# Substitutions in a minibinder against a SpoVT-AbrB domain-containing protein

Target, a SpoVT-AbrB domain-containing protein: MVVEAFSKVTTNYVVTIPTAIRKAYPMTMGDIMRVSIAKNGNEPALKLVKAYARVSPTRVLSVDPQNAERPLQFEFEDFATVSRNYRMKIPAKLLRHFPVSPGDIVKFIYDENEKVIKVIRSQ

Starting minibinder: QKFTEEEFEFLREFAQSEAFEDFLEVQFGPKNAKAIKKEVKRILKEGKNAKESLEAYFAKVLQ

Modelled complex:
Amino acid sequence: MVVEAFSKVTTNYVVTIPTAIRKAYPMTMGDIMRVSIAKNGNEPALKLVKAYARVSPTRVLSVDPQNAERPLQFEFEDFATVSRNYRMKIPAKLLRHFPVSPGDIVKFIYDENEKVIKVIRSQ
Amino acid sequence: QKFTEEEFEFLREFAQSEAFEDFLEVQFGPKNAKAIKKEVKRILKEGKNAKESLEAYFAKVLQ
Repeated sequence: MVVEAFSKVTTNYVVTIPTAIRKAYPMTMGDIMRVSIAKNGNEPALKLVKAYARVSPTRVLSVDPQNAERPLQFEFEDFATVSRNYRMKIPAKLLRHFPVSPGDIVKFIYDENEKVIKVIRSQ
Repeated sequence: QKFTEEEFEFLREFAQSEAFEDFLEVQFGPKNAKAIKKEVKRILKEGKNAKESLEAYFAKVLQ
């Protein structure tokens, strides 16, 4: 099953993770996502997976060693925090590979078989 | 609370990122998050006992 939903990029390059996506891929505020440059056909995309879950105000726990403990790929991966109201800032280093502007619409796609969220530009 | 070696190594990397400040903001608000991030980064640079110093600092912050 595939879930799709839209979000608007704000002036600070923040997106709100849509409710339909959060219902299919549970997350809480303070969780840490691994965000990676990916492709959707010939188009740039972001891949989001939960790497760490918040277990206290200052501590996190690895959710999956493969998503959490492997090194970040320079220029192509970074961490992002699920903040208040399920907002997430697109990591600045990734914007050169996933060029969006404030006001743009992005589509979140979740495929239950892959267990990852993809984000693509809608326009 | 004590960090495992894996938690500390992650924190070493994570503390350099913008995401760390956002993580702290969830609990502490933006002003405190900025101050805490600054002090954590200082601790991680300065000492061979950085793990223990950080554990002590977080214990103080959470009081």

All structures and outcomes here came from a predictive model rather than measurement, and real binding may differ.

## p.Lys2Gln/p.Ala19Gly/p.Gln27Lys

The starting design served as the first parent. Its Lys2 grazed target Arg59, and Gln27 lay against target Pro57. Ala19, in helix 2, touched target Phe79 and Ala80 and hydrogen-bonded through its backbone to Thr81.

The candidate ranked better and became the parent. In a shifted pose, Gln2's backbone bonded to target Arg59, and Gly19 added a backbone-to-backbone hydrogen bond with target Phe79. Lys27 reached target Val60 and bonded to the backbone of Ser56 and Arg59. Glycine probably allowed a closer approach to the target strand, while lysine's amine suited the loop's carbonyls, though no substitution was tested alone.

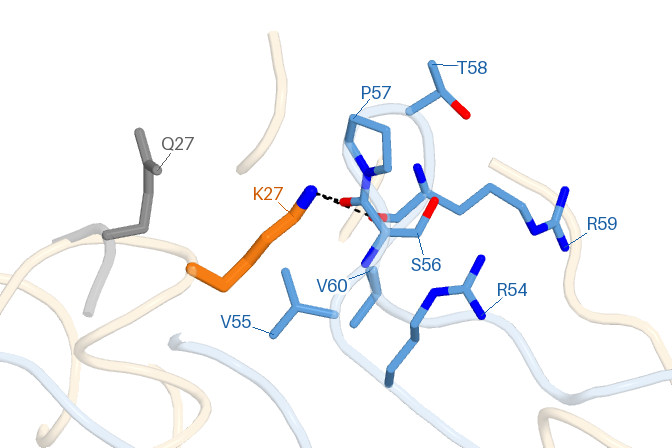
The p.Gln27Lys site beside target Ser56, Pro57, Arg59 and Val60, with the old side chain gray, the new one orange and target residues blue. Dashes in these pictures mark polar contacts in a single prediction; the text counts only contacts that most of the models share.

## p.Glu13Pro/p.Gly19Trp

The parent's Glu13, in helix 1, touched target Pro71, Leu72 and Phe79 and bonded to Leu72's backbone. Gly19 held the target strand at Phe79 and Thr81.

This pair came out far behind in the prediction, with no reliable placement on the target. Proline may have disrupted the helix, and tryptophan probably lacked room where the backbones met.

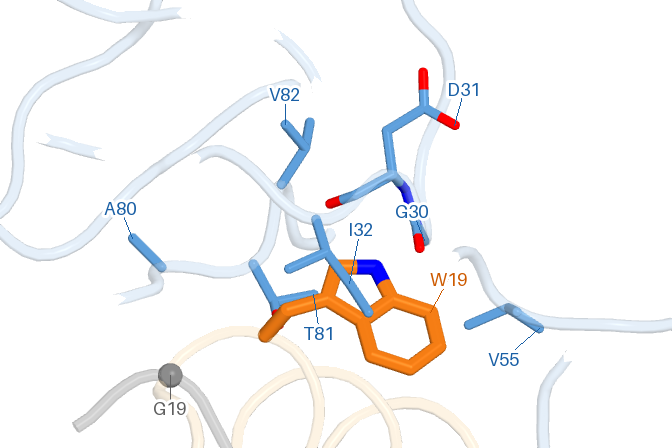
The p.Gly19Trp variant laid onto the parent's pose, near target Ile32, Ala80 and Thr81.

## p.Glu7Gln/p.Gly19Asn

Binder Glu7, in helix 1, formed a salt bridge with target Arg59 and touched Leu61, Ser62 and Val63. Gly19 supplied backbone bonds to target Phe79 and Thr81.

The candidate ranked far worse, and its binding mode was uncertain. Glutamine could not preserve the charge pair, and even asparagine may have crowded the strand.

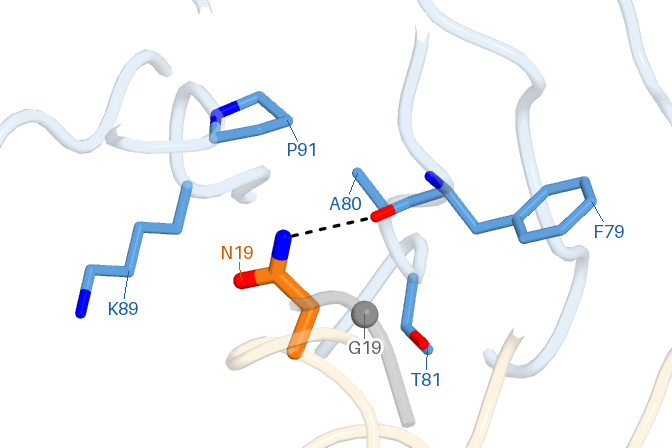
The p.Gly19Asn site with target Phe79, Ala80 and Thr81.

## p.Gln1Lys/p.Glu7Asp/p.Asp22Tyr

In the parent, Gln1 brushed target Thr58 and Arg59, Glu7 paired with that arginine, and Asp22 rested on target Thr81.

These substitutions fell far behind, leaving the complex poorly defined. Aspartate kept the charge but, being a carbon shorter, perhaps lacked the reach. Tyrosine's bulk at position 22 was another possible cause.

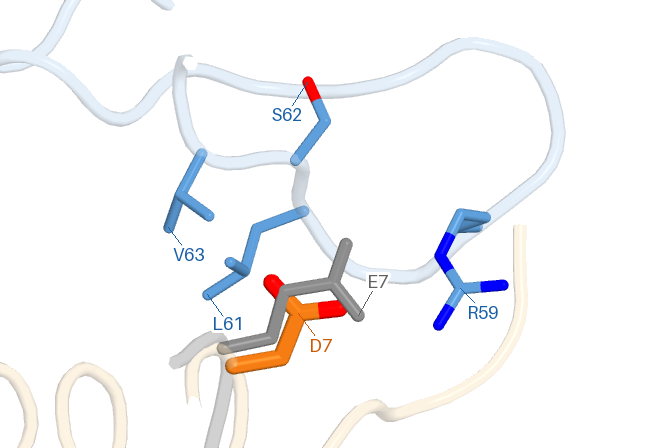
The p.Glu7Asp variant overlaid on the parent's pose, beside target Arg59, Leu61, Ser62 and Val63.

## p.Phe10Asn/p.Val26Ile

Phe10 extended from the binder's first helix onto target Ile32, Ala53, Leu61, Glu69 and Phe79. Val26, in helix 2, met target Met29, Gly30 and Ser83.

The prediction put this candidate far behind and settled on no dependable pose. A small polar amide was probably a poor replacement for a ring covering mostly hydrophobic surface, although isoleucine's extra carbon may also have mattered.

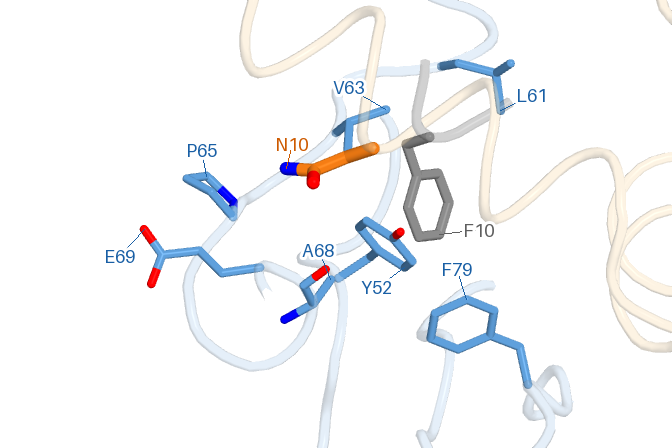
The p.Phe10Asn site among target Leu61, Val63, Glu69 and Phe79.

## p.Thr4Ser/p.Glu7Gln/p.Glu13Lys

Binder Thr4 skimmed target Arg59, which was Glu7's salt-bridge partner. Glu13 bonded to the backbone of target Leu72.

The candidate ranked far worse. Ser4 found no lasting partner, Gln7 kept only target Leu61, and Lys13 merely brushed target Arg70, Pro71 and Phe79. Binder Gln2 lost its hydrogen bond, Glu18 lost its links to target Asp78 and Lys89, and Glu6 came close to the like-charged target Glu69. Removing two polar anchors from helix 1 seemed to unsettle the wider interface.

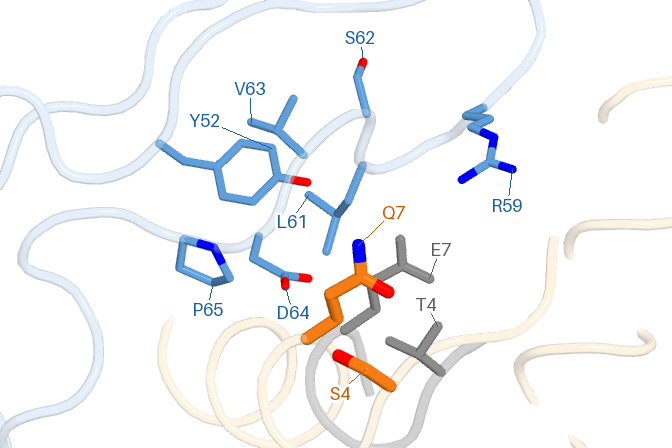
The p.Thr4Ser and p.Glu7Gln sites with target Arg59, Leu61, Ser62 and Val63.

## p.Phe23Leu/p.Phe58Leu

The parent's Phe23, in helix 2, nestled among target Ile32, Val55, Val60, Leu61 and Thr81. Binder Phe58, in helix 4, also touched target Val60.

The double leucine came out far behind and could not be positioned with confidence. Both sites stayed hydrophobic, suggesting that at least one depended on the ring's size or flat shape.

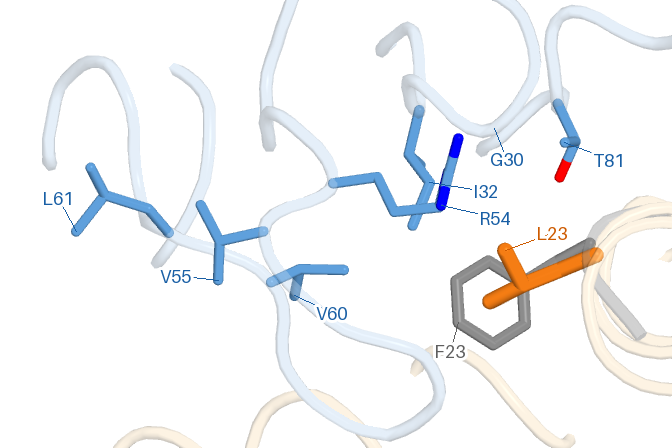
The p.Phe23Leu site surrounded by target Ile32, Val55, Val60, Leu61 and Thr81.

## p.Phe3Leu/p.Glu18Val

Binder Phe3 lay on target Val60. Glu18, in the loop before helix 2, formed a salt bridge with target Lys89, touched Pro91 and bonded to Ala92's backbone. Its own backbone bonded to target Asp78, bringing two negative charges close together.

This candidate ranked far worse. Leu3 only grazed target Thr58. Val18 stayed against target Lys89 and Pro91 but made no polar bonds, while binder Asp22 took up a salt bridge with Lys89. Relief from repulsion apparently did not offset the lost hydrogen bonds and aromatic contact.

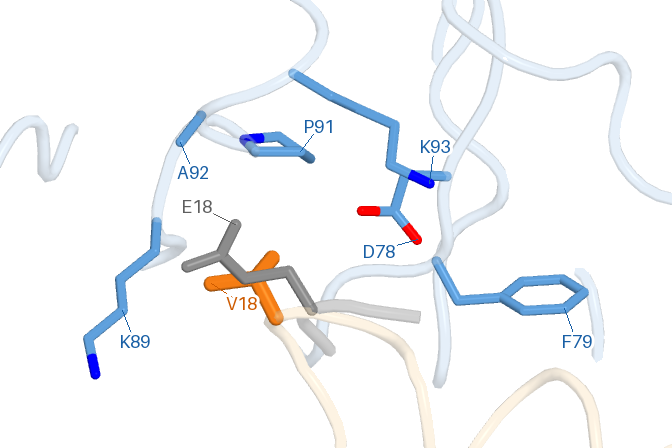
The p.Glu18Val site near target Asp78, Lys89, Pro91 and Ala92.

## p.Gly19Glu/p.Phe23His

Both positions lay in the binder's second helix, with Gly19 bonded to the target strand and Phe23 occupying the hydrophobic patch around target Ile32 and Val55.

The pair finished far behind the parent, without a trustworthy pose. Glutamate likely added bulk where the backbones met, and histidine offered a smaller, polar ring to a greasy surface.

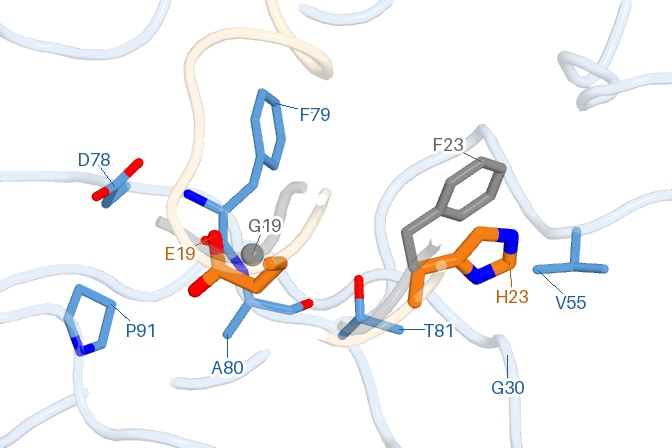
The p.Gly19Glu/p.Phe23His variant laid onto the parent's pose, with target Val55, Phe79, Ala80 and Thr81.

## p.Gln2Lys/p.Glu13Gln/p.Lys27Met

Each original residue made hydrogen bonds: binder Gln2 to target Arg59, Glu13 to target Leu72, and Lys27 to target Ser56 and Arg59.

The candidate ranked worse. Gln13 preserved the bond to Leu72, but Lys2 had no consistent contact and Met27 simply leaned on target Arg54. Binder Phe3 also left target Val60. Methionine had no amine to offer the loop's carbonyls, which plausibly contributed to the decline.

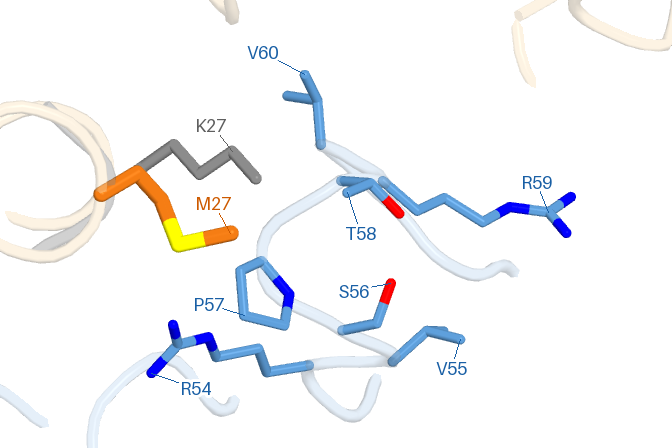
The p.Lys27Met site alongside target Arg54, Ser56, Arg59 and Val60.

## p.Glu13Arg/p.Phe23Met

The parent's Glu13 sat by target Pro71 and Leu72, while Phe23 covered the patch containing target Val55, Val60 and Leu61.

In the prediction, the candidate came out far behind, its placement unresolved. Arginine could not accept a hydrogen bond as glutamate could, and flexible methionine may have filled the patch less well than a rigid ring.

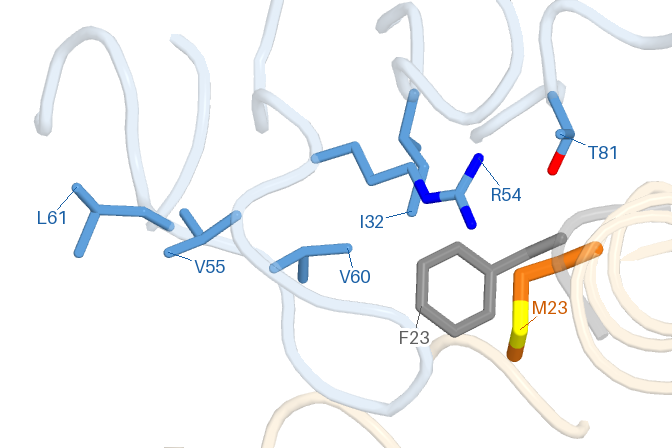
The p.Phe23Met site with target Ile32, Val55, Val60 and Leu61.

## p.Glu13Asp/p.Phe14Gln

These neighbors in the binder's first helix both touched target Phe79. Glu13 also bonded to target Leu72, and Phe14 contacted target Ile32.

Together the substitutions ranked far worse, and no convincing complex emerged. Aspartate may have fallen short of Leu72, while glutamine put a polar group against two hydrophobic side chains.

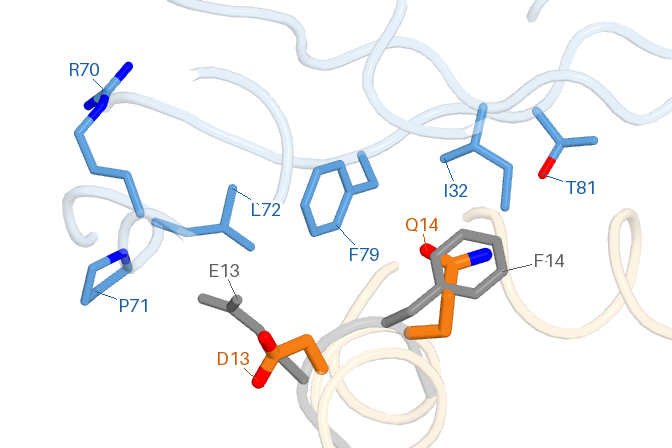
The p.Glu13Asp and p.Phe14Gln sites near target Ile32, Leu72 and Phe79.

## p.Phe10His/p.Glu13Thr/p.Phe58Leu

Binder Phe10 spanned target Ile32, Leu61 and Phe79, Glu13 reached the backbone of target Leu72, and Phe58 met target Val60.

Far behind the parent, this candidate had no well-defined pose. Histidine, like asparagine earlier, probably made position 10 too polar, but the two shortened side chains could have shared responsibility.

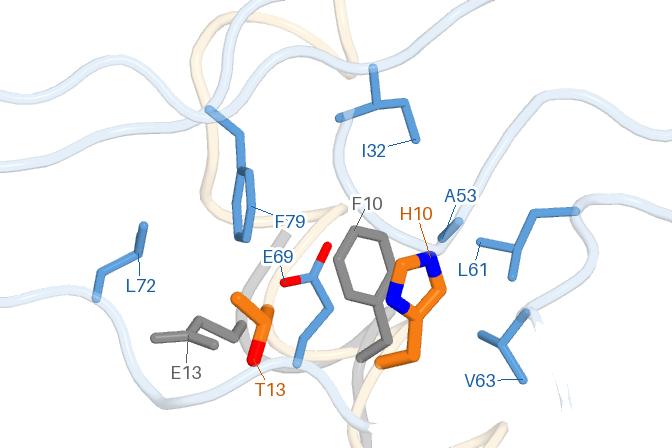
The p.Phe10His and p.Glu13Thr sites overlaid on the parent's pose, with target Ile32, Leu61, Leu72 and Phe79.

## p.Gln1Val/p.Glu6Arg/p.Glu18Lys

Binder Gln1 made only glancing contact with target Thr58 and Arg59, as did Glu6 with target Val63. Glu18 lay near target Asp78 and paired with Lys89.

The candidate ranked far worse, and its position on the target was doubtful. Lys18 might have complemented Asp78, but it would also have faced the positive Lys89, perhaps exchanging one repulsion for another.

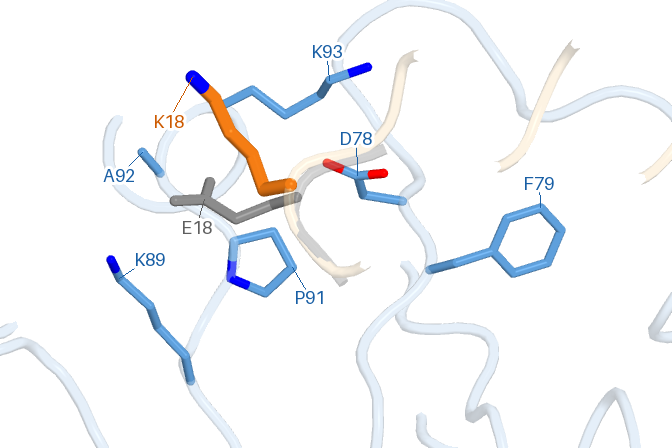
The p.Glu18Lys site with target Asp78, Lys89 and Pro91.

## p.Glu18Val/p.Asp22His/p.Lys27Asp

In the parent, Glu18 made polar bonds with target Asp78, Lys89 and Ala92, and Asp22 touched target Thr81. Lys27 bonded to the target backbone at Ser56 and Arg59.

This combination landed far behind, with no credible binding mode. Aspartate at position 27 was probably unsuited to backbone carbonyls, and the other substitutions removed both acids able to pair with target Lys89.

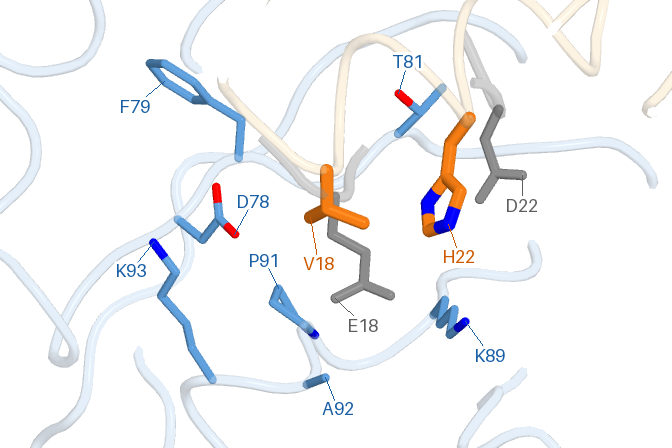
The p.Glu18Val and p.Asp22His sites beside target Asp78, Thr81, Lys89 and Pro91.

## p.Phe3Ser/p.Glu13Trp/p.Phe58Tyr

Binder Phe3 and Phe58 both rested against target Val60, while Glu13 hydrogen-bonded to target Leu72.

The result ranked far worse and could not be placed reliably. Serine gave up hydrophobic surface, tryptophan replaced a carboxylate with a bulky ring, and tyrosine added a hydroxyl near a nonpolar contact. Any of these could have been responsible.

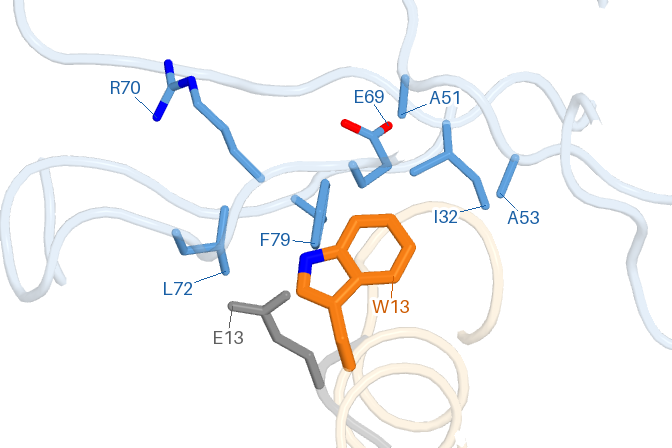
The p.Glu13Trp variant laid onto the parent's pose, near target Glu69, Arg70, Leu72 and Phe79.

## p.Glu5Gln/p.Glu18Thr

Binder Glu5, in helix 1, had no persistent partner on the target. Glu18 paired with target Lys89 but sat close to the negative Asp78.

The candidate came out ahead in the prediction, and both substitutions passed into the new parent. Gln5 still made no regular contact. Thr18 gave up the salt bridge and the bond to target Ala92, but kept its backbone bond to Asp78 and its contacts with Lys89 and Pro91. Its side chain now also hydrogen-bonded to Asp78.

Replacing repulsion with a hydroxyl bond, which valine could not make, was the likeliest explanation, although a contribution from Gln5 could not be excluded.

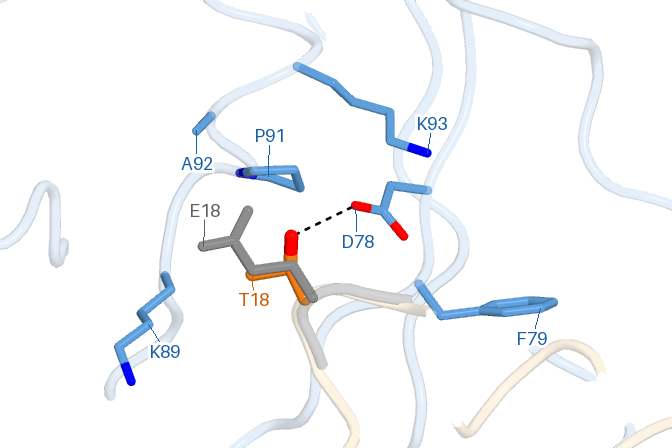
The p.Glu18Thr site with target Asp78, Lys89, Pro91 and Ala92.

## p.Thr18Glu/p.Lys27Met

The parent's Thr18 hydrogen-bonded to target Asp78, and Lys27 to the backbone of target Ser56 and Arg59.

This candidate ranked far worse, so the parent was retained. Glu18 regained the bond to target Ala92 but again faced Asp78, now without a salt bridge to Lys89. Met27 touched target Arg54 and Pro57 without hydrogen bonding, and binder Phe3 and Glu7 lost contacts. Weaker polar anchoring at both sites probably explained the drop.

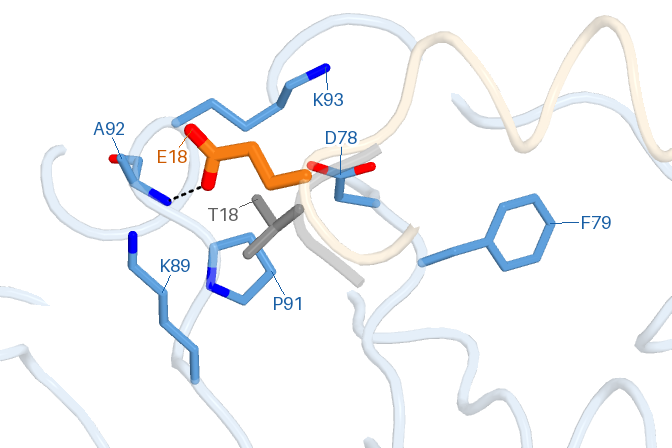
The p.Thr18Glu site near target Asp78, Lys89, Pro91 and Ala92.

## The resulting design

The best design overall carried p.Lys2Gln/p.Glu5Gln/p.Glu18Thr/p.Ala19Gly/p.Gln27Lys. It ranked far better than the start, with a confidently predicted interface.

Final sequence: QQFTQEEFEFLREFAQSTGFEDFLEVKFGPKNAKAIKKEVKRILKEGKNAKESLEAYFAKVLQ

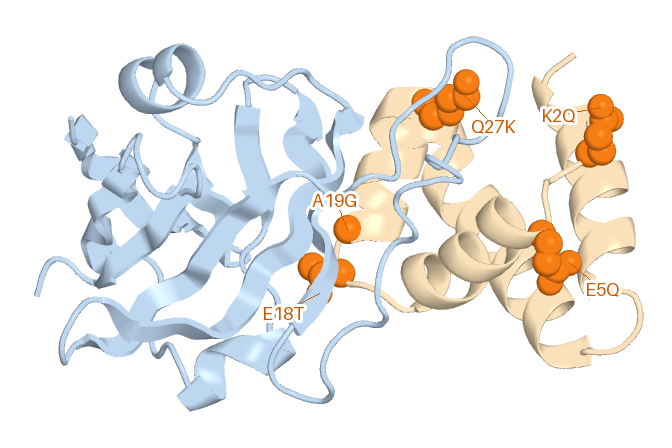
The whole final complex, with the target pale blue, the binder pale orange and side chains that differ from the start as orange spheres.

## What this target wants from a binder

Because substitutions always came in groups, each positional preference remained an inference. The predictions favored phenylalanine at binder positions 10, 14 and 23, covering the hydrophobic surface formed by target Ile32, Val55, Leu61 and Phe79, with binder Phe3 and Phe58 against target Val60. Every candidate that replaced one of these rings fell far behind.

Around that core, they favored polar groups of the right reach: binder Glu7 for target Arg59, Glu13 for the backbone of target Leu72, and Lys27 for the backbone of target Ser56 and Arg59. Binder Gln2 added a backbone bond to target Arg59. Along the target strand, the preferred arrangement was a small hydroxyl side chain at binder position 18 facing Asp78, glycine at 19 against Phe79 and Thr81, and aspartate at 22, which paired with target Lys89 in the final model.

The predictions argued against enlarging binder position 19, shrinking or polarizing the aromatic contacts, shortening or neutralizing Glu7, placing a positive charge at 13 or either charge at 18, and removing the amine at 27.